# Recognition of a DUF6504 protein by an antibody Fv

The target was a bacterial DUF6504 domain-containing protein, possibly a single domain of a longer chain. Its site consisted of β-strands and adjoining loops, with aromatic and aliphatic side chains lying among polar ones.

Target sequence: MTFETIDEPIEVITYFDKKQMKPIRFRWRDRAYRVAAINGIWYDIKGRNREYHFHVATRESGSFELIYDSGDFVWKLGRVCLDD

Starting Fv: VH: QVQLLESGGKLVKPGGSLRLSCAASGFTFSSSYMIWIRQAPGKGLEWISYINSDGSKTIYADSLMGRFTISRDNAKNSLYLQMNSLRTEDTAVYYCARDGRKKTGNRTSYNNDGHWGQGTLVTVSS VL: DIVMTQSPLSLPVTPGEPASISCRSSQSLLNDYGFNLLEWYLQKPGQSPQLLIYLASFLKSGVPDRFSGSGSGTDFTLKISRVEAEDAGVYYCMQIYEWPRTFGGGTKVEIK

Numbering runs sequentially along each chain. All structures and outcomes here were computed, and experiments might give different answers.

In the starting model, heavy-chain CDR-H3 paired backbone to backbone with target Ile41, Tyr43 and Ile45. Light-chain CDR-L1 and CDR-L2 covered the neighbouring surface, including target Gln20 and Tyr52.

## Light-chain Y33F

The first trial, light-chain Y33F, sharply lowered predicted binding. Tyr33 had rested against target Tyr43, Ile45 and Arg50, with a backbone hydrogen bond to target Tyr52. Only a hydroxyl was removed, yet the variant could not be placed reliably, leaving the loss unexplained. The starting design remained the current lead.

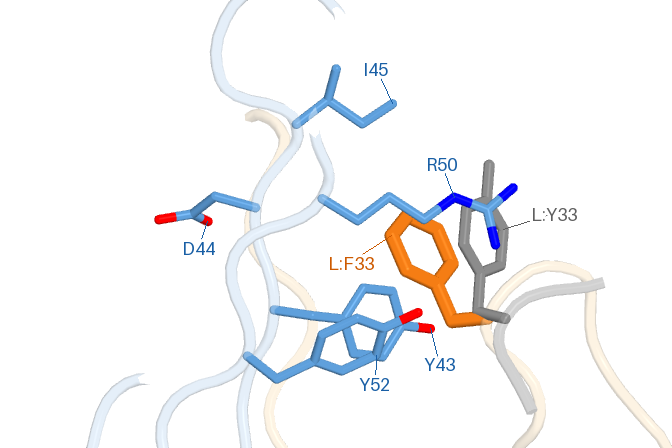
Light-chain Y33F near target Tyr43, Ile45, Arg50 and Tyr52, with the old side chain gray, the new one orange and target residues blue. Only one of the repeated predictions is pictured each time, with dashes for its possible hydrogen bonds; the discussion ignores those that don't recur across predictions.

## Heavy-chain Y110K

Computationally, the binder carrying heavy-chain Y110K bound far less favorably than the current lead. Tyr110 had paired with the backbone of target Ile41 and lain against target Tyr43. No dependable pose emerged, but a flexible, charged lysine was plausibly a poor substitute for a flat ring.

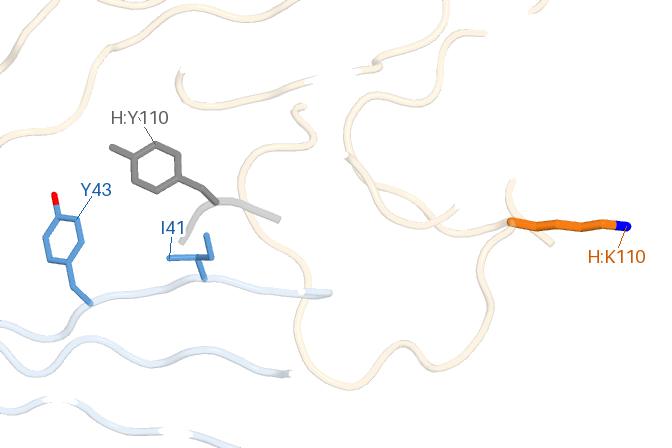
Heavy-chain Y110K, laid onto the earlier pose, with target Ile41 and Tyr43.

## Heavy-chain T108V

Heavy-chain T108V was a large predicted gain for binding and became the current lead. Valine kept threonine's backbone bond and packing with target Tyr43 and also reached target Ile45. Exchanging a hydroxyl for a methyl preserved the β-branched shape that suits strands, and probably matched this nonpolar patch better. Heavy-chain Ser109 also gained contact with target Trp42, and heavy-chain Asn112 paired with target Asn39.

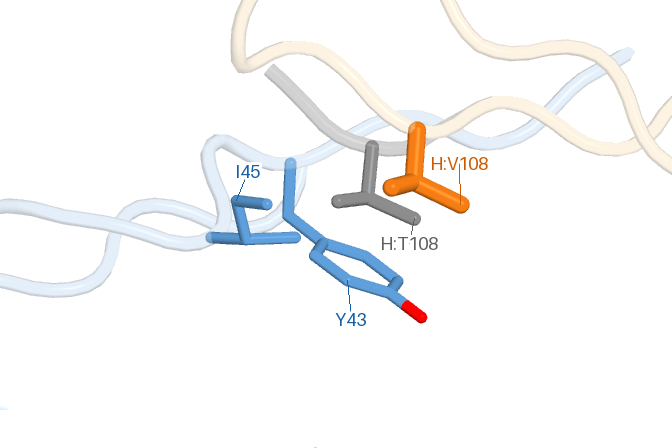
Heavy-chain T108V with target Tyr43 and Ile45.

## Heavy-chain S109R

With heavy-chain S109R, predicted binding stayed put. Arginine touched target Trp42 as serine had, and its charge found no steady partner, suggesting that the extra length added little. Serine was retained.

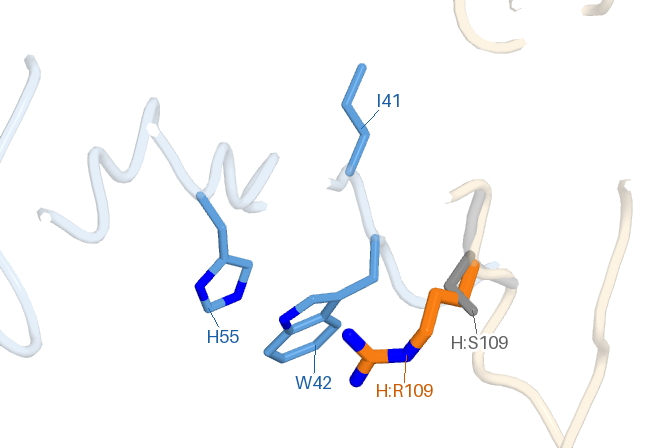
Heavy-chain S109R with target Ile41, Trp42 and His55.

## Light-chain Y33F alongside heavy-chain Val108

Computationally, the binder carrying light-chain Y33F now bound comparably to the current lead. Phenylalanine gave up Tyr33's hydrogen bonds to target Ile45 and Tyr52, but still packed against both and against target Tyr43, adding target Arg50. The ring apparently sufficed here, although the contacts did not explain the contrast with the first trial. Tyrosine stayed.

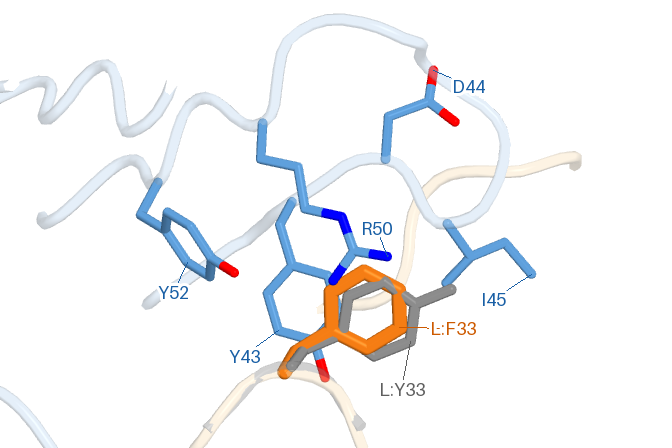
Light-chain Y33F with target Tyr43, Asp44, Ile45, Arg50 and Tyr52.

## Heavy-chain S109P

Heavy-chain S109P was a large predicted loss for binding, and the model could not settle on a pose. Ser109 had touched target Trp42 from between two residues that paired with the target backbone. Proline restricts backbone rotation and lacks an amide hydrogen, so it may have distorted that stretch.

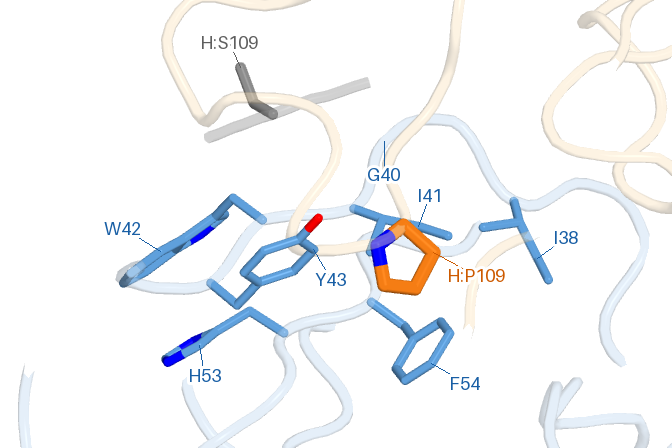
Heavy-chain S109P, laid onto the earlier pose, with target residues including Ile41, Trp42 and Tyr43.

## Light-chain N36D

On changing light-chain Asn36 to aspartate (N36D), predicted binding went down. The backbone bond to target Gln20 survived, but the side-chain bond vanished, and light-chain Phe35 lost target Phe54. Aspartate cannot donate a hydrogen bond as an amide does, which may explain the result.

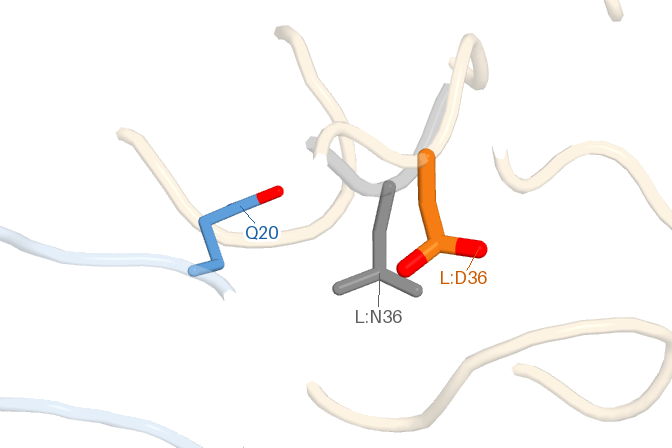
Light-chain N36D with target Gln20.

## Light-chain F58Y

Computationally, the binder carrying light-chain F58Y bound more favorably than the current lead, and replaced it. The ring stayed against target Lys22 and Ile38, gave up target Ile41, and gained a hydrogen bond to the backbone of target Met21. The added hydroxyl probably anchored it. Meanwhile, heavy-chain Tyr110 came into contact with target Ile41.

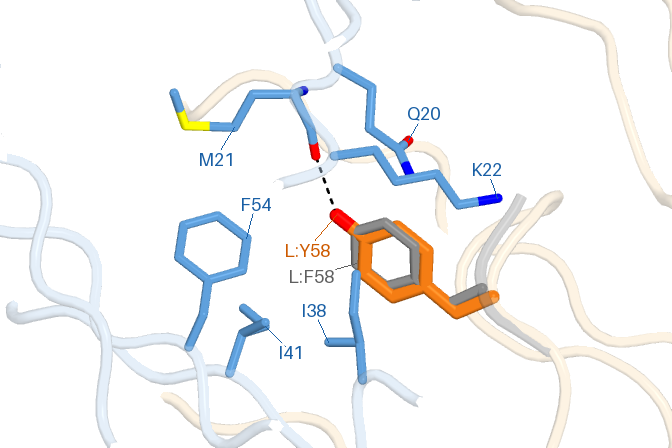
Light-chain F58Y with target residues including Met21, Lys22, Ile38 and Ile41.

## Heavy-chain Y110E

Heavy-chain Y110E was a large loss for predicted binding. Glutamate kept the backbone bond to target Ile41 and even added a hydrogen bond to target Tyr43, but no longer packed against the isoleucine. Heavy-chain Asn112 also lost its bonds to target Asn39. A new polar contact seemingly could not compensate for replacing a ring with a charge.

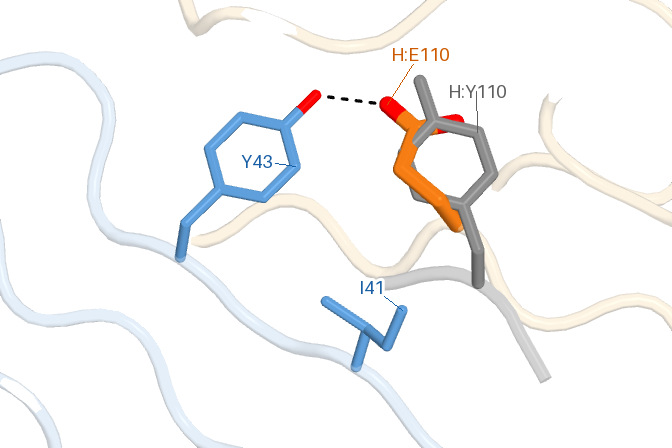
Heavy-chain Y110E with target Ile41 and Tyr43.

## Heavy-chain Y110S

With heavy-chain Y110S, predicted binding fell steeply, and no trustworthy pose was found. Serine was presumably too short to cover target Ile41 and Tyr43. Positive, negative and small neutral replacements had all fared badly, pointing to the missing ring as the common cause.

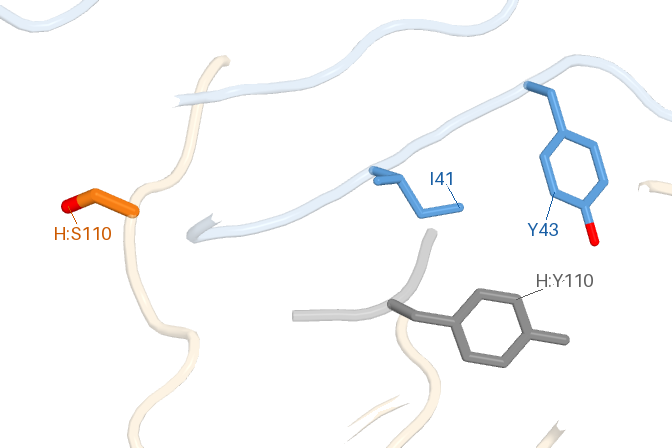
Heavy-chain Y110S, laid onto the earlier pose, with target Ile41 and Tyr43.

## Light-chain F35I

Computationally, the binder carrying light-chain F35I bound less favorably than the current lead. Phe35 had spanned target Gln20, Ile41, Tyr43, Tyr52 and Phe54, whereas isoleucine reached only Tyr43. Hydrophobicity alone appeared insufficient without the breadth of a ring.

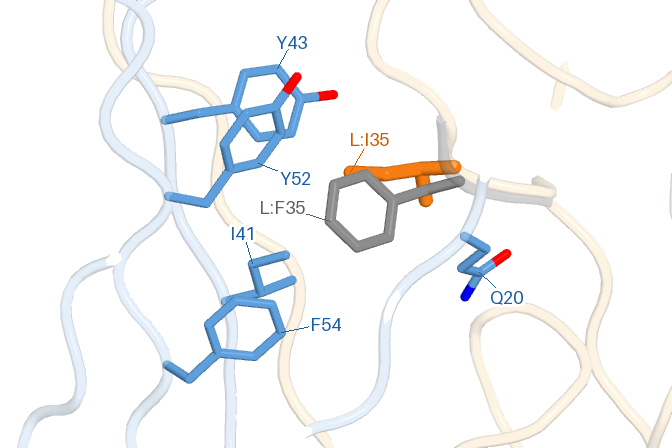
Light-chain F35I with target Gln20, Ile41, Tyr43, Tyr52 and Phe54.

## Light-chain L55Y

Light-chain L55Y was a large predicted loss for binding. Tyrosine preserved leucine's backbone bond to target Gln20 and its packing on target Ile41. However, heavy-chain Tyr110 lost its packing against target Ile41 and Tyr43, suggesting that the larger side chain disturbed the fit of the other chain.

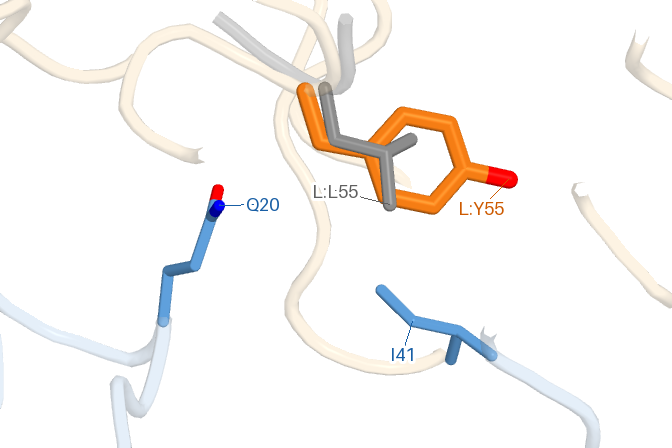
Light-chain L55Y with target Gln20 and Ile41.

## Heavy-chain V108Y

After heavy-chain V108Y, predicted binding dropped sharply. Tyrosine met target Tyr43 and Ile45 as valine had, but heavy-chain Ser109 lost target Trp42 and heavy-chain Tyr110 lost its packing on target Ile41. The bulky ring may have shifted a loop that compact valine seated well.

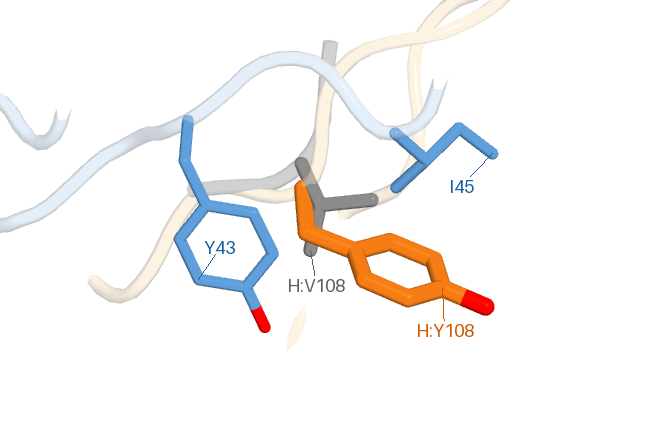
Heavy-chain V108Y with target Tyr43 and Ile45.

## Light-chain N31A

Computationally, the binder carrying light-chain N31A bound far less favorably than the current lead. Asn31 had hydrogen-bonded to target Tyr43, while alanine made no lasting contact. Light-chain Tyr33 also came away from target Ile45, so the amide probably helped position CDR-L1.

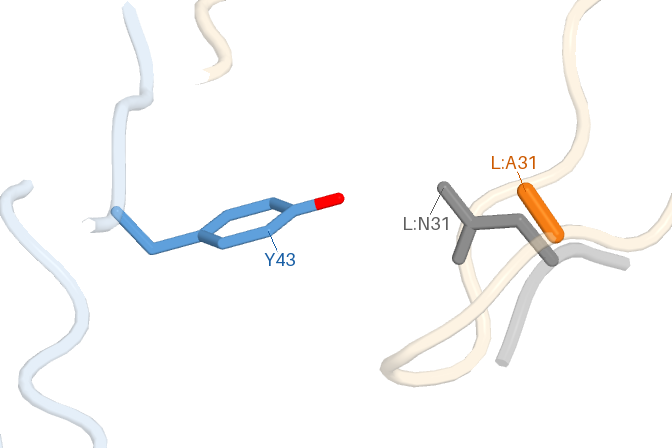
Light-chain N31A with target Tyr43.

## Heavy-chain S109L

Heavy-chain S109L was a predicted loss for binding. Leucine contacted target Trp42, just as serine and arginine had, and the contacts did not explain why it fared worse. Serine was again retained.

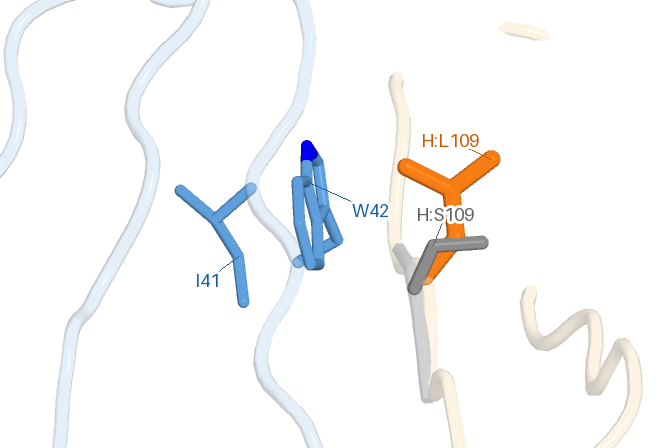
Heavy-chain S109L with target Ile41 and Trp42.

## Light-chain Y54L

With light-chain Y54L, predicted binding went up, and the variant became the current lead. This framework tyrosine had hydrogen-bonded to the backbone of target Ile38 and Gly40, whereas leucine only grazed target Ile38 and Asn39. Heavy-chain Asn112 lost target Asn39, but light-chain Tyr58 gained packing against target Gln20, Ile41 and Phe54. The smaller residue may have let CDR-L2 settle closer, outweighing the lost bonds.

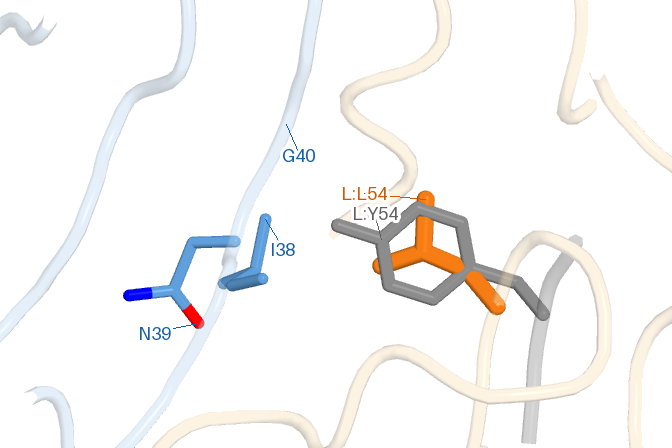
Light-chain Y54L with target Ile38, Asn39 and Gly40.

## The resulting design

The best design combined heavy-chain T108V with light-chain F58Y and Y54L. It was predicted to bind far better than the starting Fv, with a confidently modelled interface.

Final Fv: VH: QVQLLESGGKLVKPGGSLRLSCAASGFTFSSSYMIWIRQAPGKGLEWISYINSDGSKTIYADSLMGRFTISRDNAKNSLYLQMNSLRTEDTAVYYCARDGRKKTGNRVSYNNDGHWGQGTLVTVSS VL: DIVMTQSPLSLPVTPGEPASISCRSSQSLLNDYGFNLLEWYLQKPGQSPQLLILLASYLKSGVPDRFSGSGSGTDFTLKISRVEAEDAGVYYCMQIYEWPRTFGGGTKVEIK

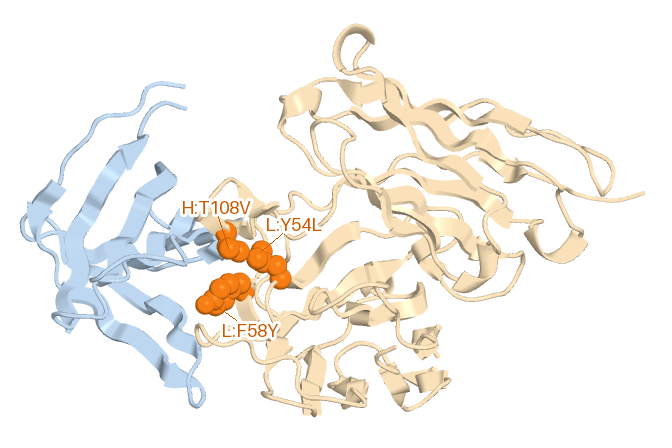
The final complex, with the target pale blue, the binder pale orange and side chains differing from the start as orange spheres.

## What the target wants from a binder

The predictions favored backbone pairing along target Ile41, Tyr43 and Ile45, reinforced by well-fitted nonpolar side chains. In the heavy chain, that meant compact valine at 108 and tyrosine at 110, with serine sufficient at 109. Heavy-chain Arg107 formed a salt bridge with target Asp44, though it was never varied.

In the light chain, the predictions favored a broad ring at 35 and asparagines at 31 and 36, facing target Tyr43 and Gln20. Tyrosine at 58 reached the backbone of target Met21, and leucine was preferred to tyrosine at 54 and 55. Tyrosine was the safer choice at 33, since tolerance of phenylalanine depended on the background.

The models disfavored proline or leucine at heavy-chain 109, a bulky ring at heavy-chain 108, and charged or small residues at heavy-chain 110. Several changes kept their own contacts while their neighbours lost theirs, so each side chain was best judged by its effect on the whole interface.